Sequence edits in a minibinder against Cas2

The target is the CRISPR-associated endoribonuclease Cas2 from Thermoprotei.

Target sequence: MVRVVVVYDIHDDEKRLRLAAKLKSIGLSRIQRSAFTGKLDSQRLKDLYRICEYFASDDRDIIHVFTLCGYDWSRRRAFGTYREVEQNVVIF

Starting binder sequence: NDDADADASPEERRVIRMVVRIGQIALAMIRQARAWLRALGGTRPVRRFQRAARRHLARMTRPGPSIRRLLRAFRRLQRAFRRLVRAVNS

Predicted starting complex, target first:
């Protein structure tokens, strides 16, 4: 299982609604306007890429898919790699 | 608004929100650069930004990139965008 974050900018309202429905259908949940996240197995990740290719056909439409490693981001990661990432984001 | 990420820990939620913010900022930069390409045509700063954008997107669409690699690609994209802004403003 791998966690993904999908952020998009789709200009056509109907197309945008259909994309949201497709993202929900493969098990993703909305976390913000035009942003979805969830854990996907390899088959659903392939389905996500096919959905994104279909819906990002217009030159003005953009879909970003971030794949976050399937490693547990527990306390051990927080002491090491995760803390460093948090500090870098705060510097933004 | 929804009960997104019922399974995510507080730490995961912070990382996810950071990634969403990075994505939103990247989208804004790409949108602006595409508008400049349409208005001004292809210039060296525009082509340089487009290469950085492709690299950033490739990091985002492949399984398993570390957060460090994502942040590194994003910083490169930001630097390329700043150069593009300066070139457009000159």

All structures and binding effects described here are predicted by computation, and none has been measured.

The first design puts lysine in place of Arg31, in the binder's first helix, and predicted binding is essentially unchanged. Lysine keeps the salt bridge to target Asp9 and also meets target Ile62, while the pose shifts and binder Val19 leaves target Leu68. Either positive side chain seems to serve, and the parent sequence retains arginine.

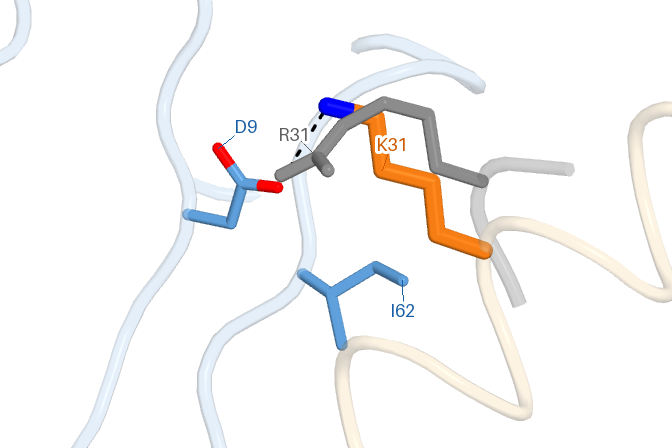
Lysine in place of Arg31 near target Asp9 and Ile62, with the old side chain gray, the new one orange and target residues blue. Only one of the repeated predictions is pictured each time, with dashes for its possible hydrogen bonds; a bond that most other predictions lack is treated as absent in the text.

With proline in place of Leu27, also in the first helix, the design is predicted to bind more weakly. Leucine lies against target Val7, Tyr8, Ile62 and His64, whereas the proline variant cannot be placed reliably. Proline probably both empties that patch and disturbs the helix, since it lacks a backbone amide hydrogen.

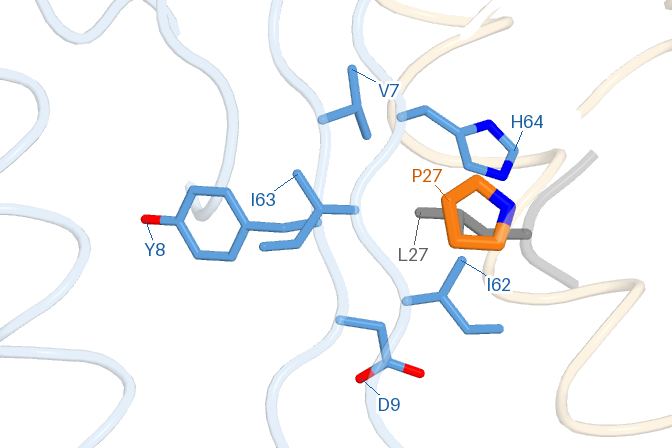
Proline in place of Leu27, laid onto the earlier pose, with target Val7, Tyr8, Ile62 and His64.

Methionine in place of Ala4, in the binder's opening loop, leaves predicted binding about the same. Alanine only grazes target Ser29 and Arg30, and the longer methionine reaches target Ile31. A contact from a presumably mobile tail may be worth little, and the edit is not kept.

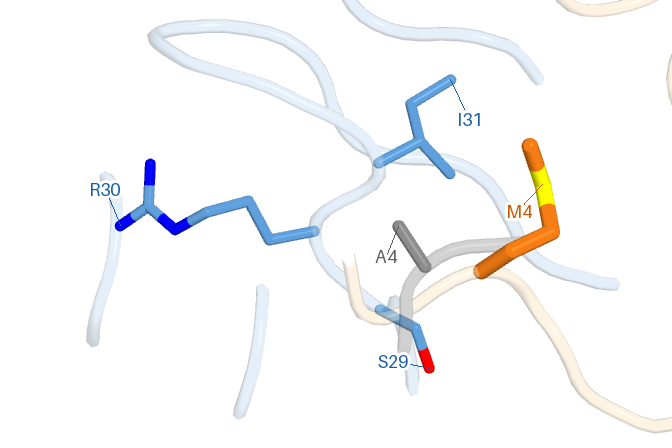
Methionine in place of Ala4, with target Ser29, Arg30 and Ile31.

The next design combines lysine in place of Leu27 with glutamate in place of Arg62, and it is a poorer predicted binder. No dependable pose emerges. In the parent sequence, Leu27 covers a largely nonpolar patch and Arg62, in a loop, makes a backbone hydrogen bond to target Thr67. Burying a charge at position 27 is a plausible cost, but the two edits cannot be separated.

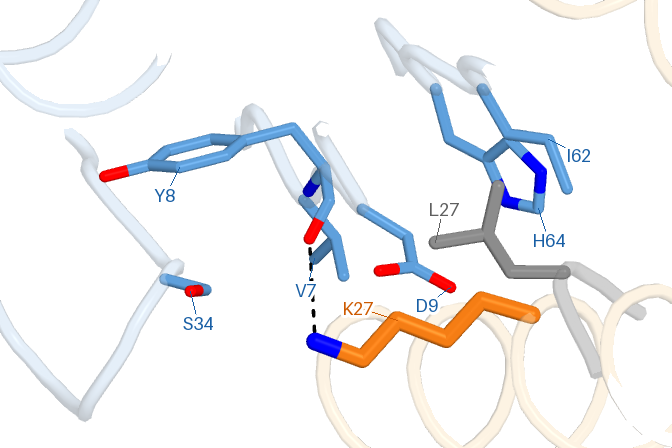
Lysine in place of Leu27, with target Val7, Tyr8, Asp9, Ile62 and His64.

Arginine in place of Ile30 together with methionine in place of Leu57 gives stronger predicted binding. In the first helix, Arg30 preserves isoleucine's contact with target Ile62 and adds a hydrogen bond to target His64. From the second helix, Met57 touches that histidine as leucine did. Elsewhere, binder Met18, Thr61 and Phe81 gain target Tyr82, Val65 and Phe92, respectively. Arginine's nonpolar stem and polar tip may suit this mixed surface, though neither edit can be credited alone. Both enter the parent sequence.

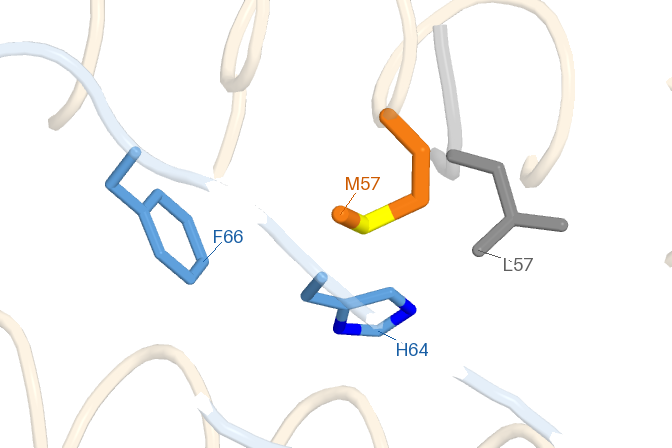
Methionine in place of Leu57, with target His64 and Phe66.

Isoleucine in place of Phe81, in the third helix, makes the design less likely to bind, by the model. The binder's ring rests against target Phe92, which the shorter isoleucine scarcely reaches. The pose also shifts, and binder Arg30 loses its hydrogen bond to target His64, so the cost may extend beyond the aromatic pairing.

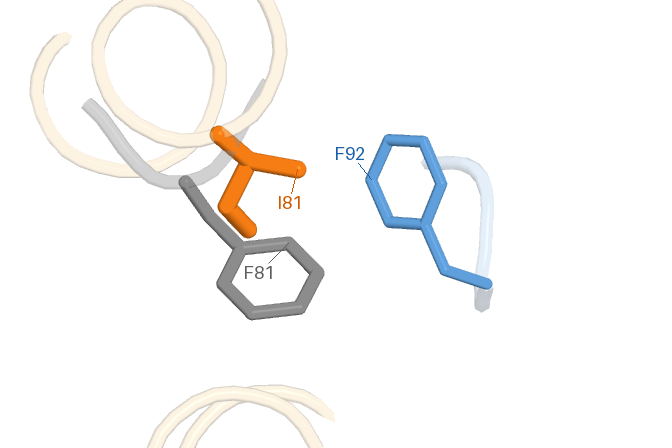
Isoleucine in place of Phe81, with target Phe92.

With isoleucine in place of Pro65, in the loop between the second and third helices, the design is predicted to bind more tightly. Proline touches target Thr67, yet isoleucine has no consistent partner. In the shifted pose, binder Glu12 forms a salt bridge to target Arg3 and binder Leu27 reaches target Asp9, while binder Met18, Arg62 and Phe81 lose their links to target Tyr82, Thr67 and Phe92. These contacts offer no clear explanation; perhaps removing proline lets the loop settle differently. The edit is carried forward.

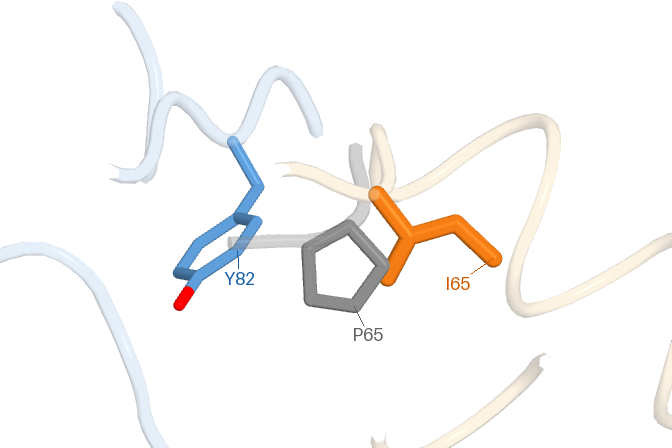
Isoleucine in place of Pro65, with the old binder laid onto the new pose and target Tyr82 drawn.

Leucine in place of Ala4, paired with asparagine in place of Glu12, weakens predicted binding. Position 4 has no lasting contact before or after. In the first helix, Asn12 stays against target Trp73 but gives up the salt bridge to target Arg3. New contacts with target Phe66 and Phe92 in the shifted pose evidently do not compensate. The shorter side chain at 12 is the likelier cause, although it is not tested alone.

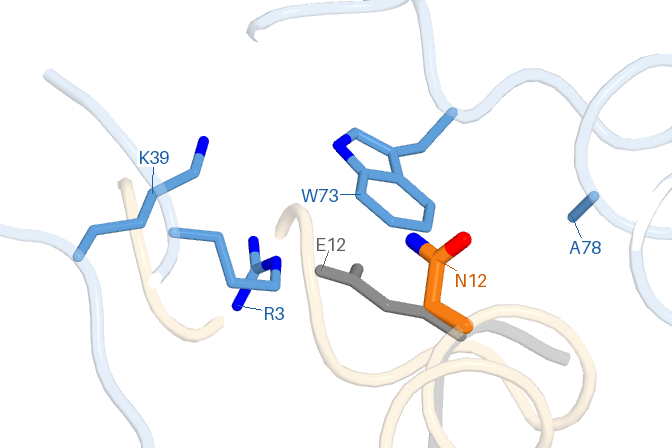
Asparagine in place of Glu12, with target Arg3, Lys39 and Trp73.

Serine in place of Ile67, in the third helix, makes no appreciable difference to predicted binding. Isoleucine leans on target Thr81; serine instead touches target Trp73 and hydrogen-bonds to target Asp72, including through the backbone. As the pose moves, binder Met18 gains target Trp73, Thr81 and Tyr82, and binder Glu12 leaves that tryptophan. It looks like an even exchange, and Ile67 stays.

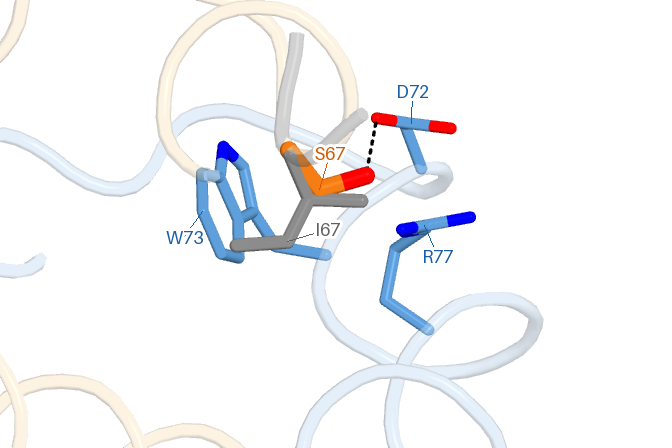
Serine in place of Ile67, with the old binder laid onto the new pose beside target Asp72, Trp73 and Arg77.

A design with isoleucine in place of Val15, in the first helix, is about as good a predicted binder as the parent sequence. Valine has no stable contact in this background, and the larger isoleucine reaches target Trp73. The accompanying shift brings other gains but breaks the salt bridge from binder Glu12 to target Arg3, which may offset them. Valine is retained.

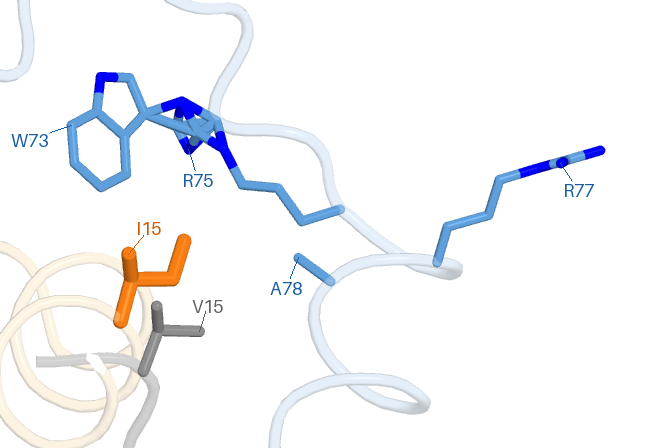
Isoleucine in place of Val15, with target Trp73, Arg75, Arg77 and Ala78.

With arginine in place of Glu11 and lysine in place of Glu12, predicted binding is weaker. The pose shifts, and Arg11 finds target Ser74 where glutamate had no regular partner. Lys12 still touches target Trp73 but cannot form the salt bridge to target Arg3. Reversing both charges beside a basic part of the target probably introduces repulsion, though each edit's share is unknown.

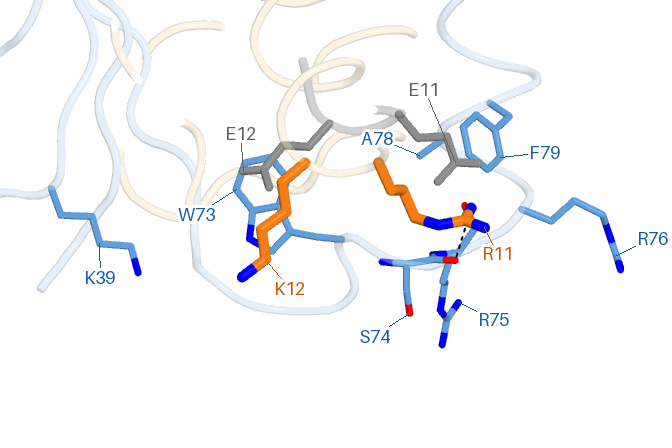
Arginine in place of Glu11 and lysine in place of Glu12, with target Lys39, Trp73, Ser74, Arg75 and Arg76.

Lysine in place of Gly23 yields a far poorer predicted binder. This glycine in the first helix sits just within reach of target Val7, His64 and Phe66, and with lysine the model finds no convincing arrangement. The helix likely approaches the target's strands too closely here to accommodate a long, charged side chain.

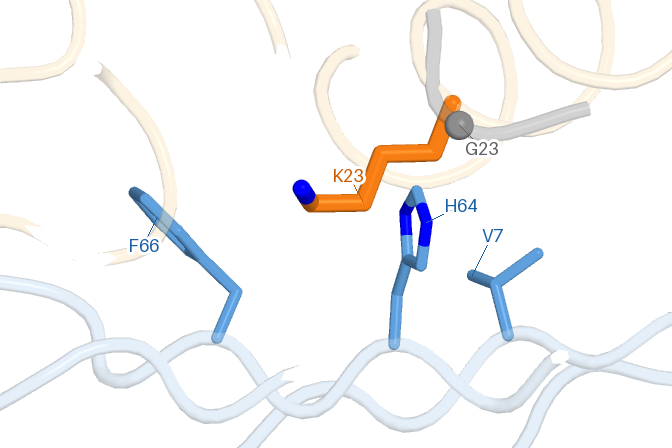
Lysine in place of Gly23, with target Val7, His64 and Phe66.

Isoleucine in place of Thr61, along with lysine in place of Ile65, gives a design predicted to bind more weakly. At the end of the second helix, position 61 trades target Phe66 and Val89 for Val65, while Lys65 only brushes target Thr67, Leu68 and Cys69. The altered pose gains a salt bridge from binder Arg21 to target Glu86 and loses that from binder Glu12 to target Arg3. The contacts do not single out either edit.

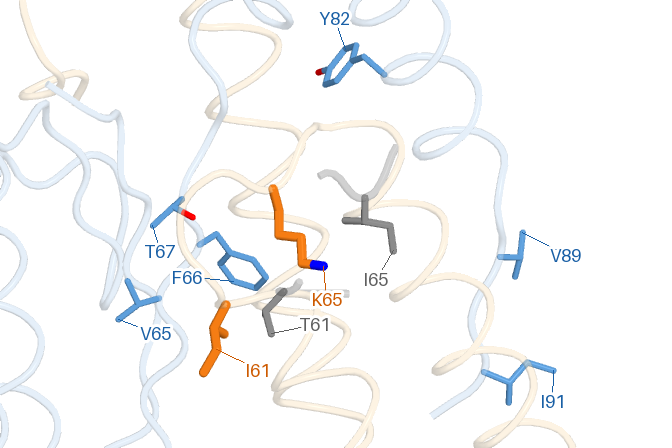
Isoleucine in place of Thr61 and lysine in place of Ile65, with target Val65, Phe66, Thr67 and Val89.

With tyrosine in place of Ala53, in the second helix, predicted binding is far stronger. Alanine makes no sustained contact, whereas tyrosine lies against target His64 and hydrogen-bonds to it. The pose adjusts: binder Arg14 and Met18 gain target Tyr82, and binder Ile22 gains target Val85. Binder Arg30 gives up its bond to the histidine, and binder Leu27 and Arg34 leave target Ile62. The ring probably fills unused space while its hydroxyl supplies a polar partner. Tyr53 joins the parent sequence.

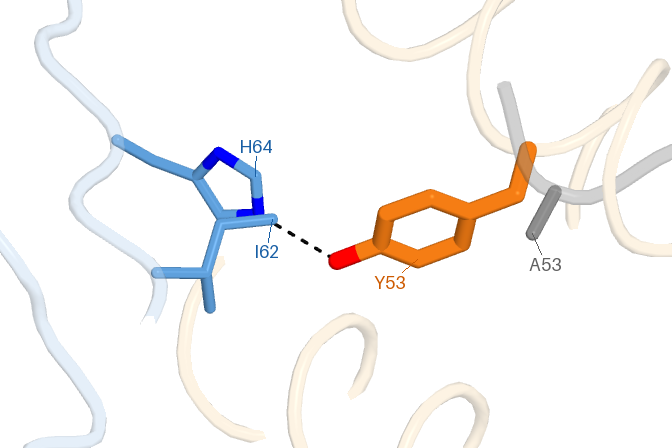
Tyrosine in place of Ala53, with target Ile62 and His64.

Methionine in place of Glu12 keeps predicted binding roughly level. The salt bridge disappears, but methionine lies along both target Arg3 and Trp73, and other contacts are exchanged around the interface. A negative charge therefore seems dispensable here if the side chain still reaches both residues. The parent sequence keeps glutamate.

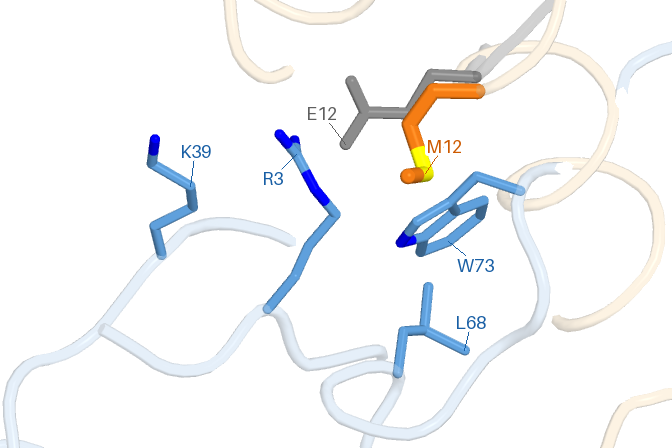
Methionine in place of Glu12, with target Arg3, Lys39, Leu68 and Trp73.

Tyrosine in place of Ile65 makes the design much less likely to bind, by the model. Isoleucine now skims target Thr67 and Cys69, while tyrosine, in a shifted pose, meets target Gln87 and forms a hydrogen bond between their backbones. Despite other gains, binder Arg14, Met18 and Val19 lose target Tyr82, Val85 and Leu68, respectively. The new loop contact appears to come at the first helix's expense.

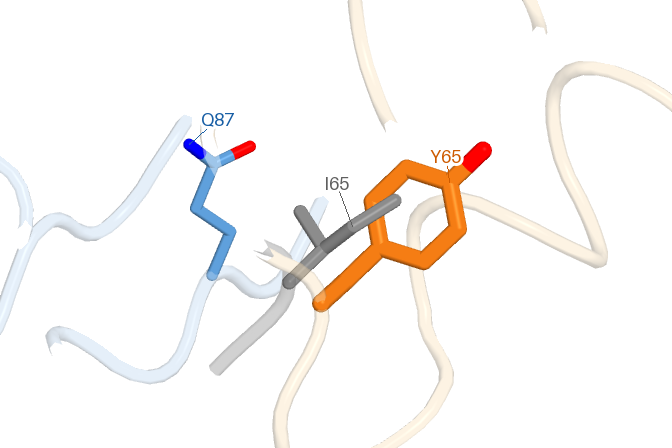
Tyrosine in place of Ile65, with the old binder laid onto the new pose beside target Gln87.

With tryptophan in place of Gly23 and histidine in place of Ser66, the design is predicted to bind far more weakly. Tryptophan contacts target Val7, Tyr8, His64 and Phe66 and hydrogen-bonds to the histidine, where glycine made only glancing contact. Loop position 66 swaps a faint touch on target Asp72 for one on Arg76. The pose shifts, and binder Arg14, Met18 and Val19 lose target Tyr82, Val85 and Val5. As with lysine, bulk at 23 may displace the helix, although His66 could contribute.

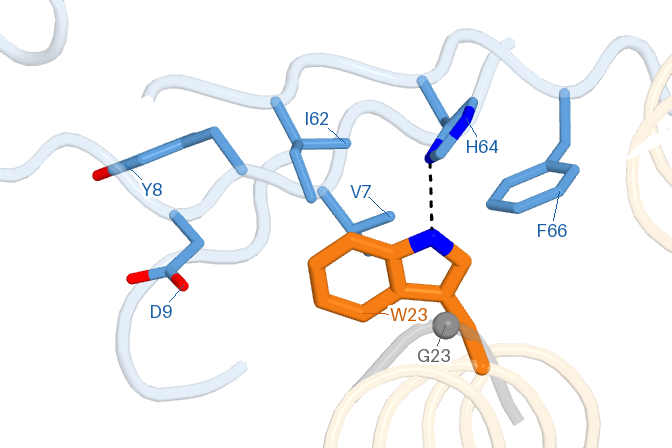
Tryptophan in place of Gly23, with target Val7, Tyr8, His64 and Phe66.

The best design overall carries Arg30, Tyr53, Met57 and Ile65. It is a far better predicted binder than the start, with a confidently modelled interface.

Final binder sequence: NDDADADASPEERRVIRMVVRIGQIALAMRRQARAWLRALGGTRPVRRFQRAYRRHMARMTRPGISIRRLLRAFRRLQRAFRRLVRAVNS

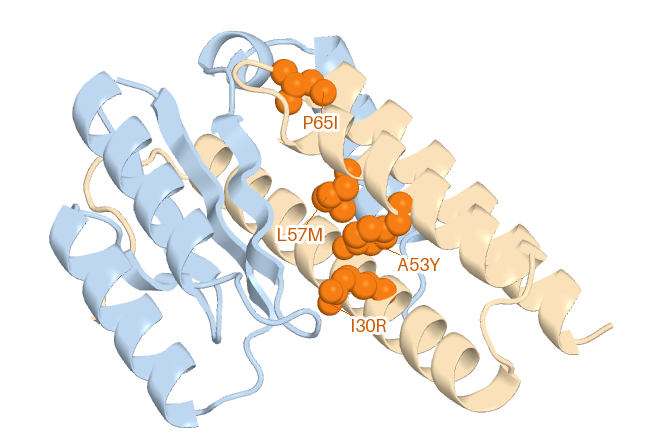
The final complex, with the target pale blue, the binder pale orange and side chains that differ from the start as orange spheres.

The predictions favor a first helix lying close against the target's strands, with nonpolar binder residues Ile16, Val19, Val20 and Leu27 covering them and glycine at 23 leaving room. Binder Met18, Ile22 and Leu71 meet target Val85, and phenylalanine is preferred to isoleucine at 81, opposite target Phe92. At the edges, binder position 31 accepts arginine or lysine facing target Asp9, and position 12 accepts glutamate or methionine spanning target Arg3 and Trp73.

The clearest predicted gain comes from tyrosine at binder position 53, offering target His64 both a ring and a hydrogen bond, with binder Arg30 and Met57 favored as a pair nearby. The binder loop holds target Thr67 through backbone hydrogen bonds at 62 and 64, and fares better with isoleucine at 65 than with proline or tyrosine. The predictions argue against proline at 27 and bulk at 23 and, less certainly because the edits came in pairs, against lysine at 27 and positive charges at 11 and 12. Added contacts alone do not ensure stronger predicted binding, especially when the first helix loses its own.